Substitutions in a minibinder against a ketosteroid isomerase-like protein

The starting design was a 90-residue minibinder that laid two helices across the strands and adjoining loops of its target, a ketosteroid isomerase-like protein from Actinomycetes. All structures and effects on binding described here were computed, and none was measured.

Target sequence: MSSETRTDRFAAALHRMDEGDPAPLLEQFAEGATLQRPEKDASGAAQDPEAFWQQYRDVFSSLSTEFSAVREEGDLGVLEWTSTGTLTTGREVSYAGVSLLEFSGDEVERFATYYDTAAFVSPEA

Starting design: SQAEIYLNQIFYQAQVFKRVKEILKRARRKKARRKAAGEDDEEENEILEEFIEALEEMLRTLRRIILRLIREYSKYGPPEAIPYLLALIQ

The binder's first helix ran from Tyr6, against target Val121, past Tyr12 and Val16, both on target Tyr114, to Lys30 beside target Glu73. The second helix ran back, placing Phe51 by target Arg71 and Val78, Glu57 and Thr61 near target Glu80, Met58 and Leu62 on target Val98, and Ile65 and Arg68 at target Asp116. Each step made one substitution in the parent, meaning the best design up to that point.

Against the starting design, valine in place of Ile47 was predicted to leave binding about the same. Both side chains only grazed target Glu72 from the second helix, so the lost methyl group probably mattered little. Binder Phe51 gained a contact with target Leu76, but the substitution was not kept.

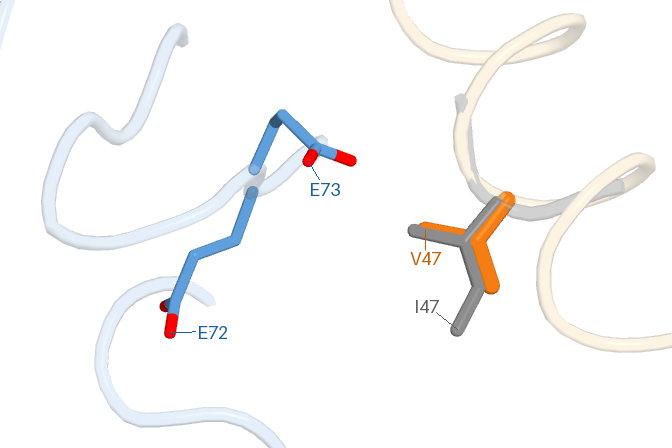
Valine (orange) in place of Ile47 (gray), with target Glu72 and Glu73 (blue). Each close-up shows one of several predicted models, with close polar atoms joined by dashes; the text goes by what most predictions agree on, which may be fewer bonds.

Histidine in place of Lys30 rendered the modelled binder less sticky toward the target and was dropped. The lysine had lain against target Glu73 and formed a salt bridge with it. The variant could not be placed reliably, but histidine, being shorter and mostly neutral, is plausibly a poorer partner for that carboxylate.

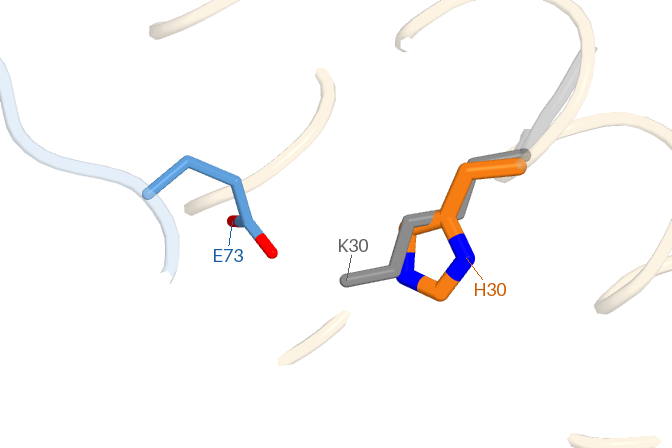
Histidine in place of Lys30, with target Glu73.

With asparagine in place of Ser1, the predicted association seemed to hold, and the parent was retained. Neither residue made a lasting contact with the target from the binder's amino terminus, leaving little for an exchange of small polar groups to alter.

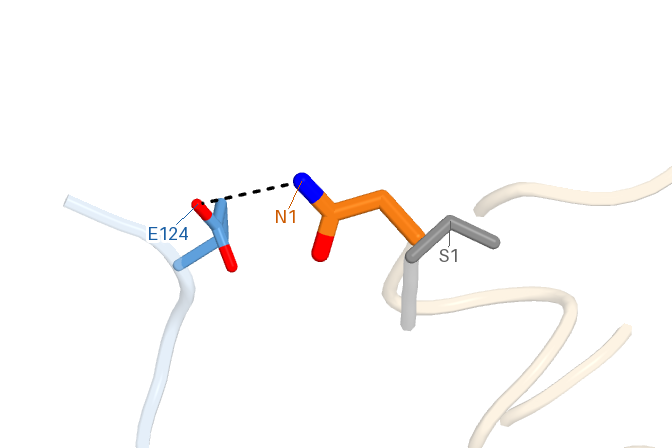
Asparagine in place of Ser1, with target Glu124.

Given histidine in place of Phe51, the binder ended up with far weaker predicted binding. The phenylalanine, on the second helix, had rested against target Arg71, Glu72, Glu73 and Val78. Although mostly charged, these residues offer a ring some nonpolar surface along their carbon chains, which a smaller, polar imidazole may cover poorly. The variant had no dependable bound structure and was discarded.

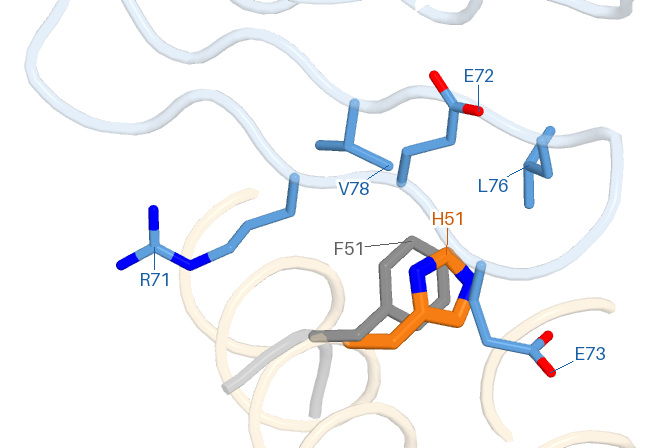
Histidine in place of Phe51, with target Arg71, Glu72, Glu73, Leu76 and Val78.

Compared with the parent, valine in place of Phe51 was predicted to make a far poorer binder and was not adopted. Its position on the target was uncertain. Valine is nonpolar but short, and presumably could not span the patch from target Arg71 to Val78 as the ring had.

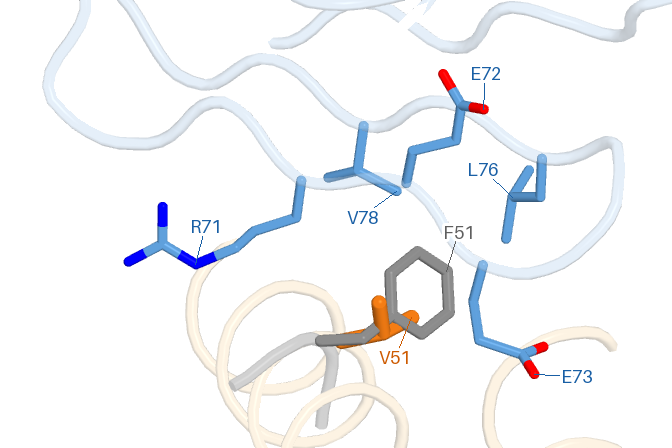
Valine in place of Phe51, with target Arg71, Glu72, Glu73, Leu76 and Val78.

In the next step, isoleucine in place of Phe51 made the binder much less adherent in the prediction, and the parent stayed. Again no reliable arrangement emerged. Isoleucine is larger than valine and strongly hydrophobic, which suggested that the patch around target Val78 favored the breadth and flatness of a phenyl ring as well as its nonpolar character.

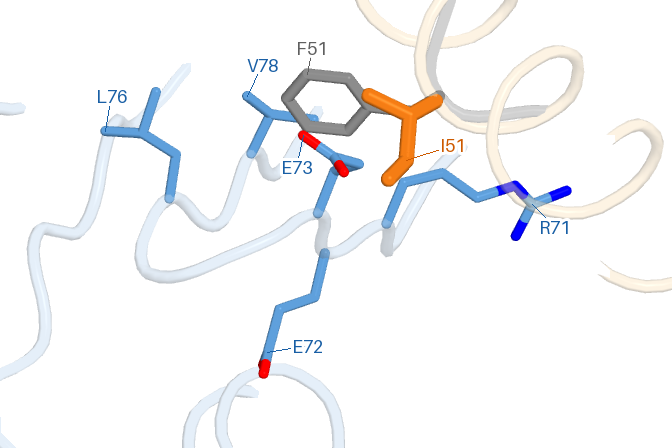
Isoleucine in place of Phe51, overlaid on the parent's pose, with target Arg71, Glu72, Glu73, Leu76 and Val78.

With serine in place of Glu57, the computed association seemed to improve greatly, and this variant became the parent. The glutamate had held a negative charge on the second helix close to that of target Glu80. Serine formed a hydrogen bond to Glu80 instead, and binder Met58 also came to rest against that residue. Trading repulsion for a small neutral donor was the likely source of the gain.

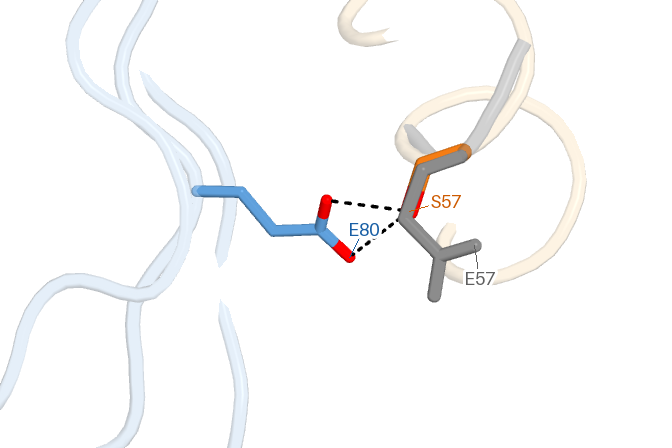
Serine in place of Glu57, with target Glu80.

Putting phenylalanine in place of Ala54 produced what was expected to be a much weaker binder, which was set aside. The alanine had sat against target Arg71, one turn from binder Phe51. A ring may have been too bulky where the helix ran so close to the target, although the modelled complex was too uncertain to show a clash.

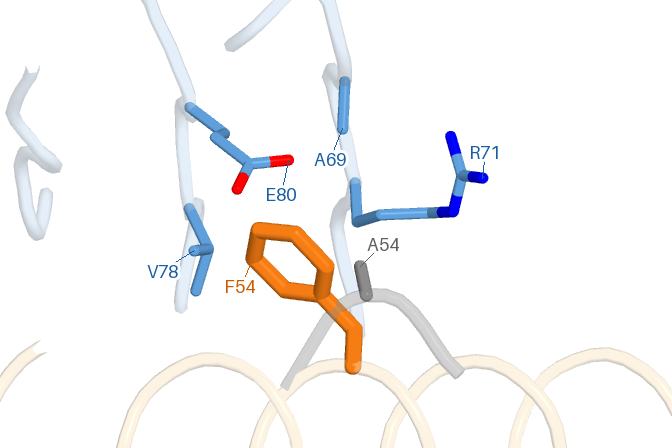
Phenylalanine in place of Ala54, with target Ala69, Arg71, Val78 and Glu80.

Relative to the parent, lysine in place of Leu55 was predicted to impair binding severely and was rejected. The leucine had only brushed target Val78, and the variant could not be positioned with confidence, so direct contacts did not explain the size of the loss. A charge here might have disturbed the packing between the binder's own helices.

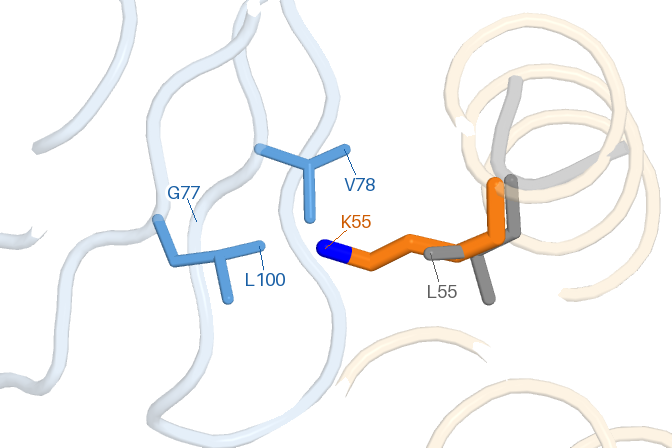
Lysine in place of Leu55, overlaid on the parent's pose, with target Gly77, Val78 and Leu100.

Histidine in place of Arg68 rendered the modelled binder stickier toward the target and was carried forward with Ser57. The arginine, on the second helix, had touched target Asp116 and Ala118 and formed a salt bridge with the aspartate. Histidine lay against Asp116 and hydrogen-bonded to it. On the first helix, Gln2 gained a hydrogen bond to the backbone of target Ser122, and binder Tyr6 reached target Ala118. The more compact side chain may have let this end of the binder settle more closely.

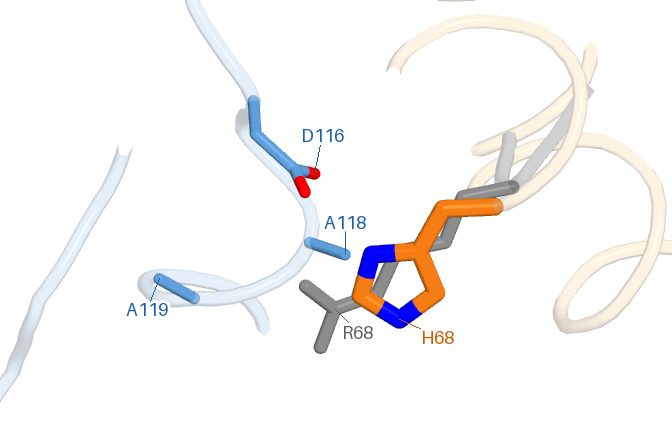
Histidine in place of Arg68, with target Asp116, Ala118 and Ala119.

With lysine in place of Phe51, the predicted association seemed to deteriorate sharply, and phenylalanine was retained. In this parent the ring had covered target Arg71, Glu72, Glu73, Leu76 and Val78, whereas the variant found no well-defined position. Any attraction to the target glutamates apparently could not make up for losing a broad nonpolar face.

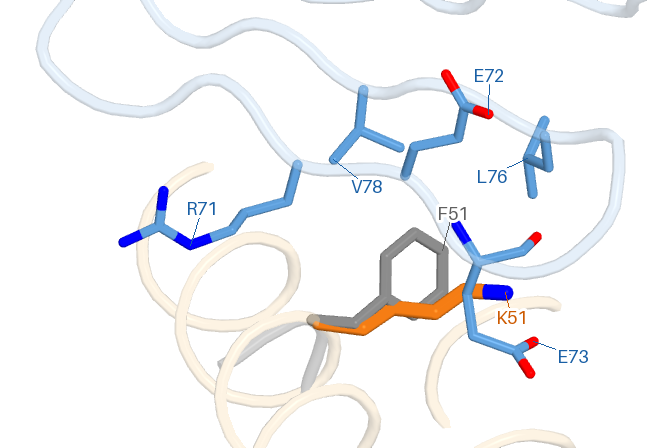
Lysine in place of Phe51, overlaid on the parent's pose, with target Arg71, Glu72, Glu73, Leu76 and Val78.

Given tyrosine in place of His68, the design ended up a far weaker binder by computation, so histidine stayed. Tyrosine leaned on target Ala118 but gave up the hydrogen bond and packing with target Asp116. Binder Gln2 also lost its bond to target Ser122, and binder Met58 its contact with target Glu80. Both arginine and histidine had engaged the aspartate, and the larger phenolic ring was perhaps the wrong shape to do so.

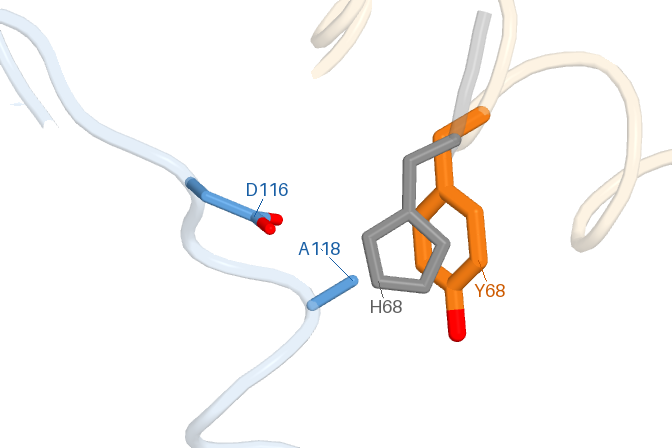
Tyrosine in place of His68, with target Asp116 and Ala118.

Against the parent, tyrosine in place of Gln13 was predicted to leave binding essentially unchanged and was not kept. It preserved the hydrogen bond from the first helix to the backbone of target Tyr115 and added packing against target Pro38, Tyr114 and Tyr115. Binder Gln2, Tyr6 and Gln9, however, lost contacts with target Ser122, Ala118 and Thr117, respectively, so gains and losses may have cancelled.

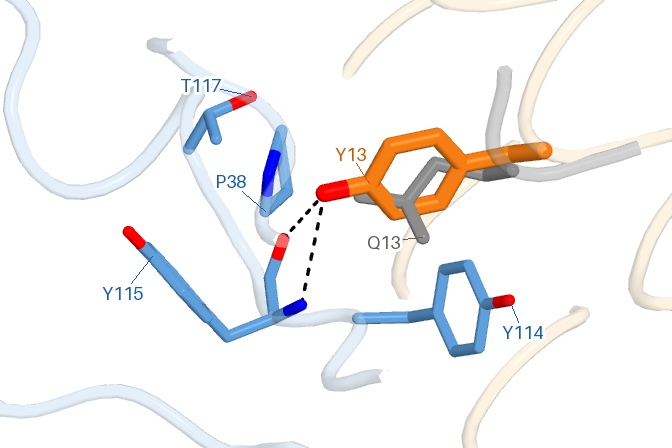
Tyrosine in place of Gln13, with target Pro38, Tyr114, Tyr115 and Thr117.

Leucine in place of Lys30 loosened the binder's predicted hold on the target and was dropped. The salt bridge to target Glu73 gave way to a glancing contact, and binder Thr61 no longer met target Val98. Binder Arg34 formed its own salt bridge with Glu73, evidently without full compensation. Together with the histidine result, this pointed to a preference for a long, positive side chain at position 30.

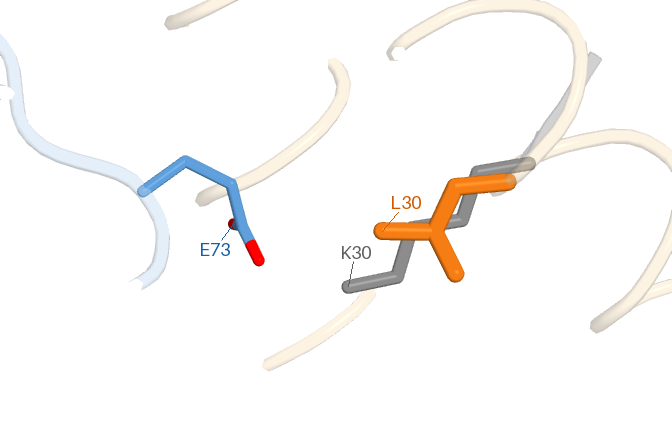
Leucine in place of Lys30, with target Glu73.

With phenylalanine in place of Tyr12, the computed association appeared to hold, and the parent remained. Either ring reached from the first helix to target Gln36, Arg37, Pro38 and Tyr114, which implied that the hydroxyl added little to the packing of the ring itself.

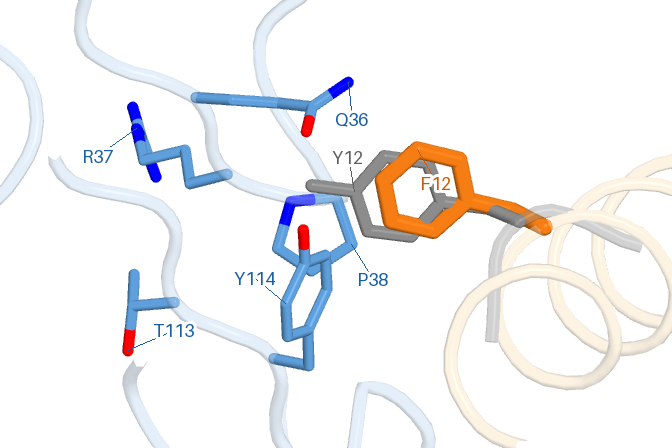
Phenylalanine in place of Tyr12, with target Gln36, Arg37, Pro38, Thr113 and Tyr114.

Putting glutamate in place of Val16 gave a design expected to bind much like the parent, and it was not adopted. Glutamate kept the valine's contact with target Tyr114 and added a hydrogen bond to it, while binder Met58 lost its packing against target Glu80. The new bond may have offset the cost of bringing a charge into the interface.

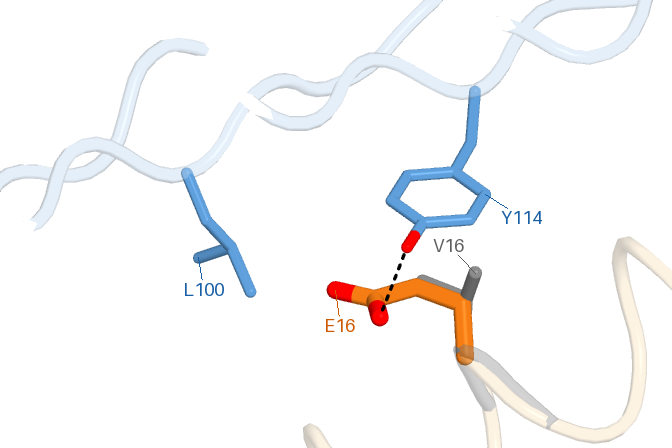
Glutamate in place of Val16, with target Leu100 and Tyr114.

Compared with the parent, leucine in place of Gln2 was predicted to make no clear difference, and glutamine stayed. The glutamine had bonded to the backbone of target Ser122 and lain against target Glu124, whereas leucine merely skimmed target Val121 and Ser122. These contacts at the tip of the first helix therefore seemed dispensable.

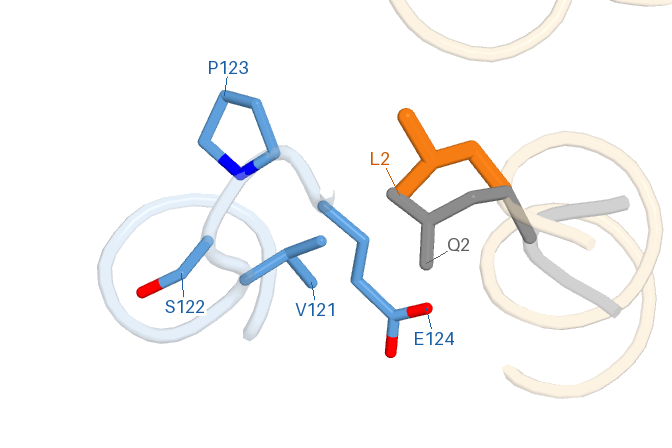
Leucine in place of Gln2, with target Val121, Ser122, Pro123 and Glu124.

Tyrosine in place of Ile5 tightened the binder's predicted hold on the target and joined Ser57 and His68 in the parent. Both residues rested on target Val121 from the first helix. Binder Gln2 lost its bond to target Ser122, and binder Thr61 its contact with target Val98. The contacts did not account for the gain, though a broader ring may have covered the valine more fully.

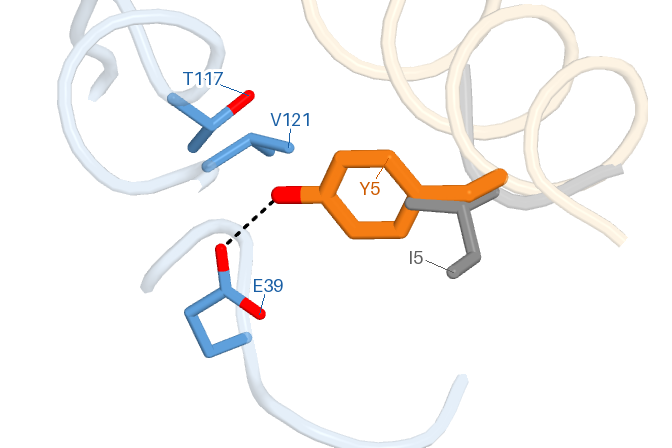
Tyrosine in place of Ile5, with target Glu39, Thr117 and Val121.

With glutamate in place of Leu48, the modelled association seemed unaffected, and the substitution was not kept. The leucine had touched target Glu73 from the second helix, while glutamate made no persistent target contact. At this edge of the interface, the new carboxylate could presumably turn toward solvent and avoid the like charge.

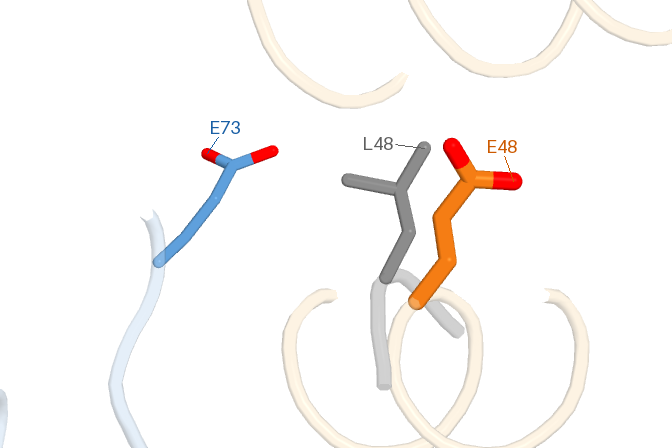
Glutamate in place of Leu48, with target Glu73.

The best design of the series carried tyrosine in place of Ile5, serine in place of Glu57 and histidine in place of Arg68. It was predicted to bind far better than the starting design, and its interface was modelled with confidence.

Final design: SQAEYYLNQIFYQAQVFKRVKEILKRARRKKARRKAAGEDDEEENEILEEFIEALESMLRTLRRIILHLIREYSKYGPPEAIPYLLALIQ

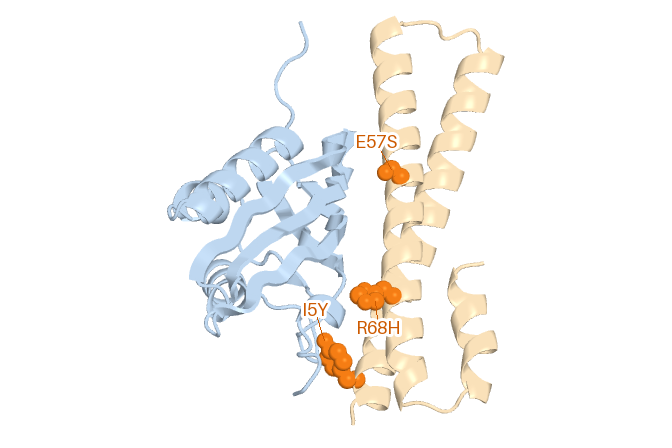
The whole final complex, with the target in pale blue, the binder in pale orange, and binder Tyr5, Ser57 and His68 as orange spheres.

Along the binder's second helix, the predictions favored a broad, nonpolar ring at position 51, lying on target Arg71, Glu72, Glu73 and Val78. Beside it they favored a small residue at 54 and leucine over a charged residue at 55. Target Glu80 was better met by a small neutral donor at 57 than by another acid, and target Asp116 by a compact hydrogen-bonding histidine at 68. Binder Met58, Leu62, Ile65 and Leu69 continued the nonpolar face from target Val78 and Val98 to Ala118, although they were never varied.

Along the first helix, the predictions favored tyrosine at 5 against target Val121 and a long, positive side chain at 30 opposite target Glu73. They accepted either tyrosine or phenylalanine at 12, and glutamine or tyrosine at 13, both of which bonded to the backbone of target Tyr115. Binder positions 1, 2, 16, 47 and 48 each tolerated the one alternative tried. By the same predictions, the choices to avoid were a negative charge at 57, a polar or aliphatic replacement for Phe51, a large ring at 54 or 68, lysine at 55, and loss of the positive charge at 30.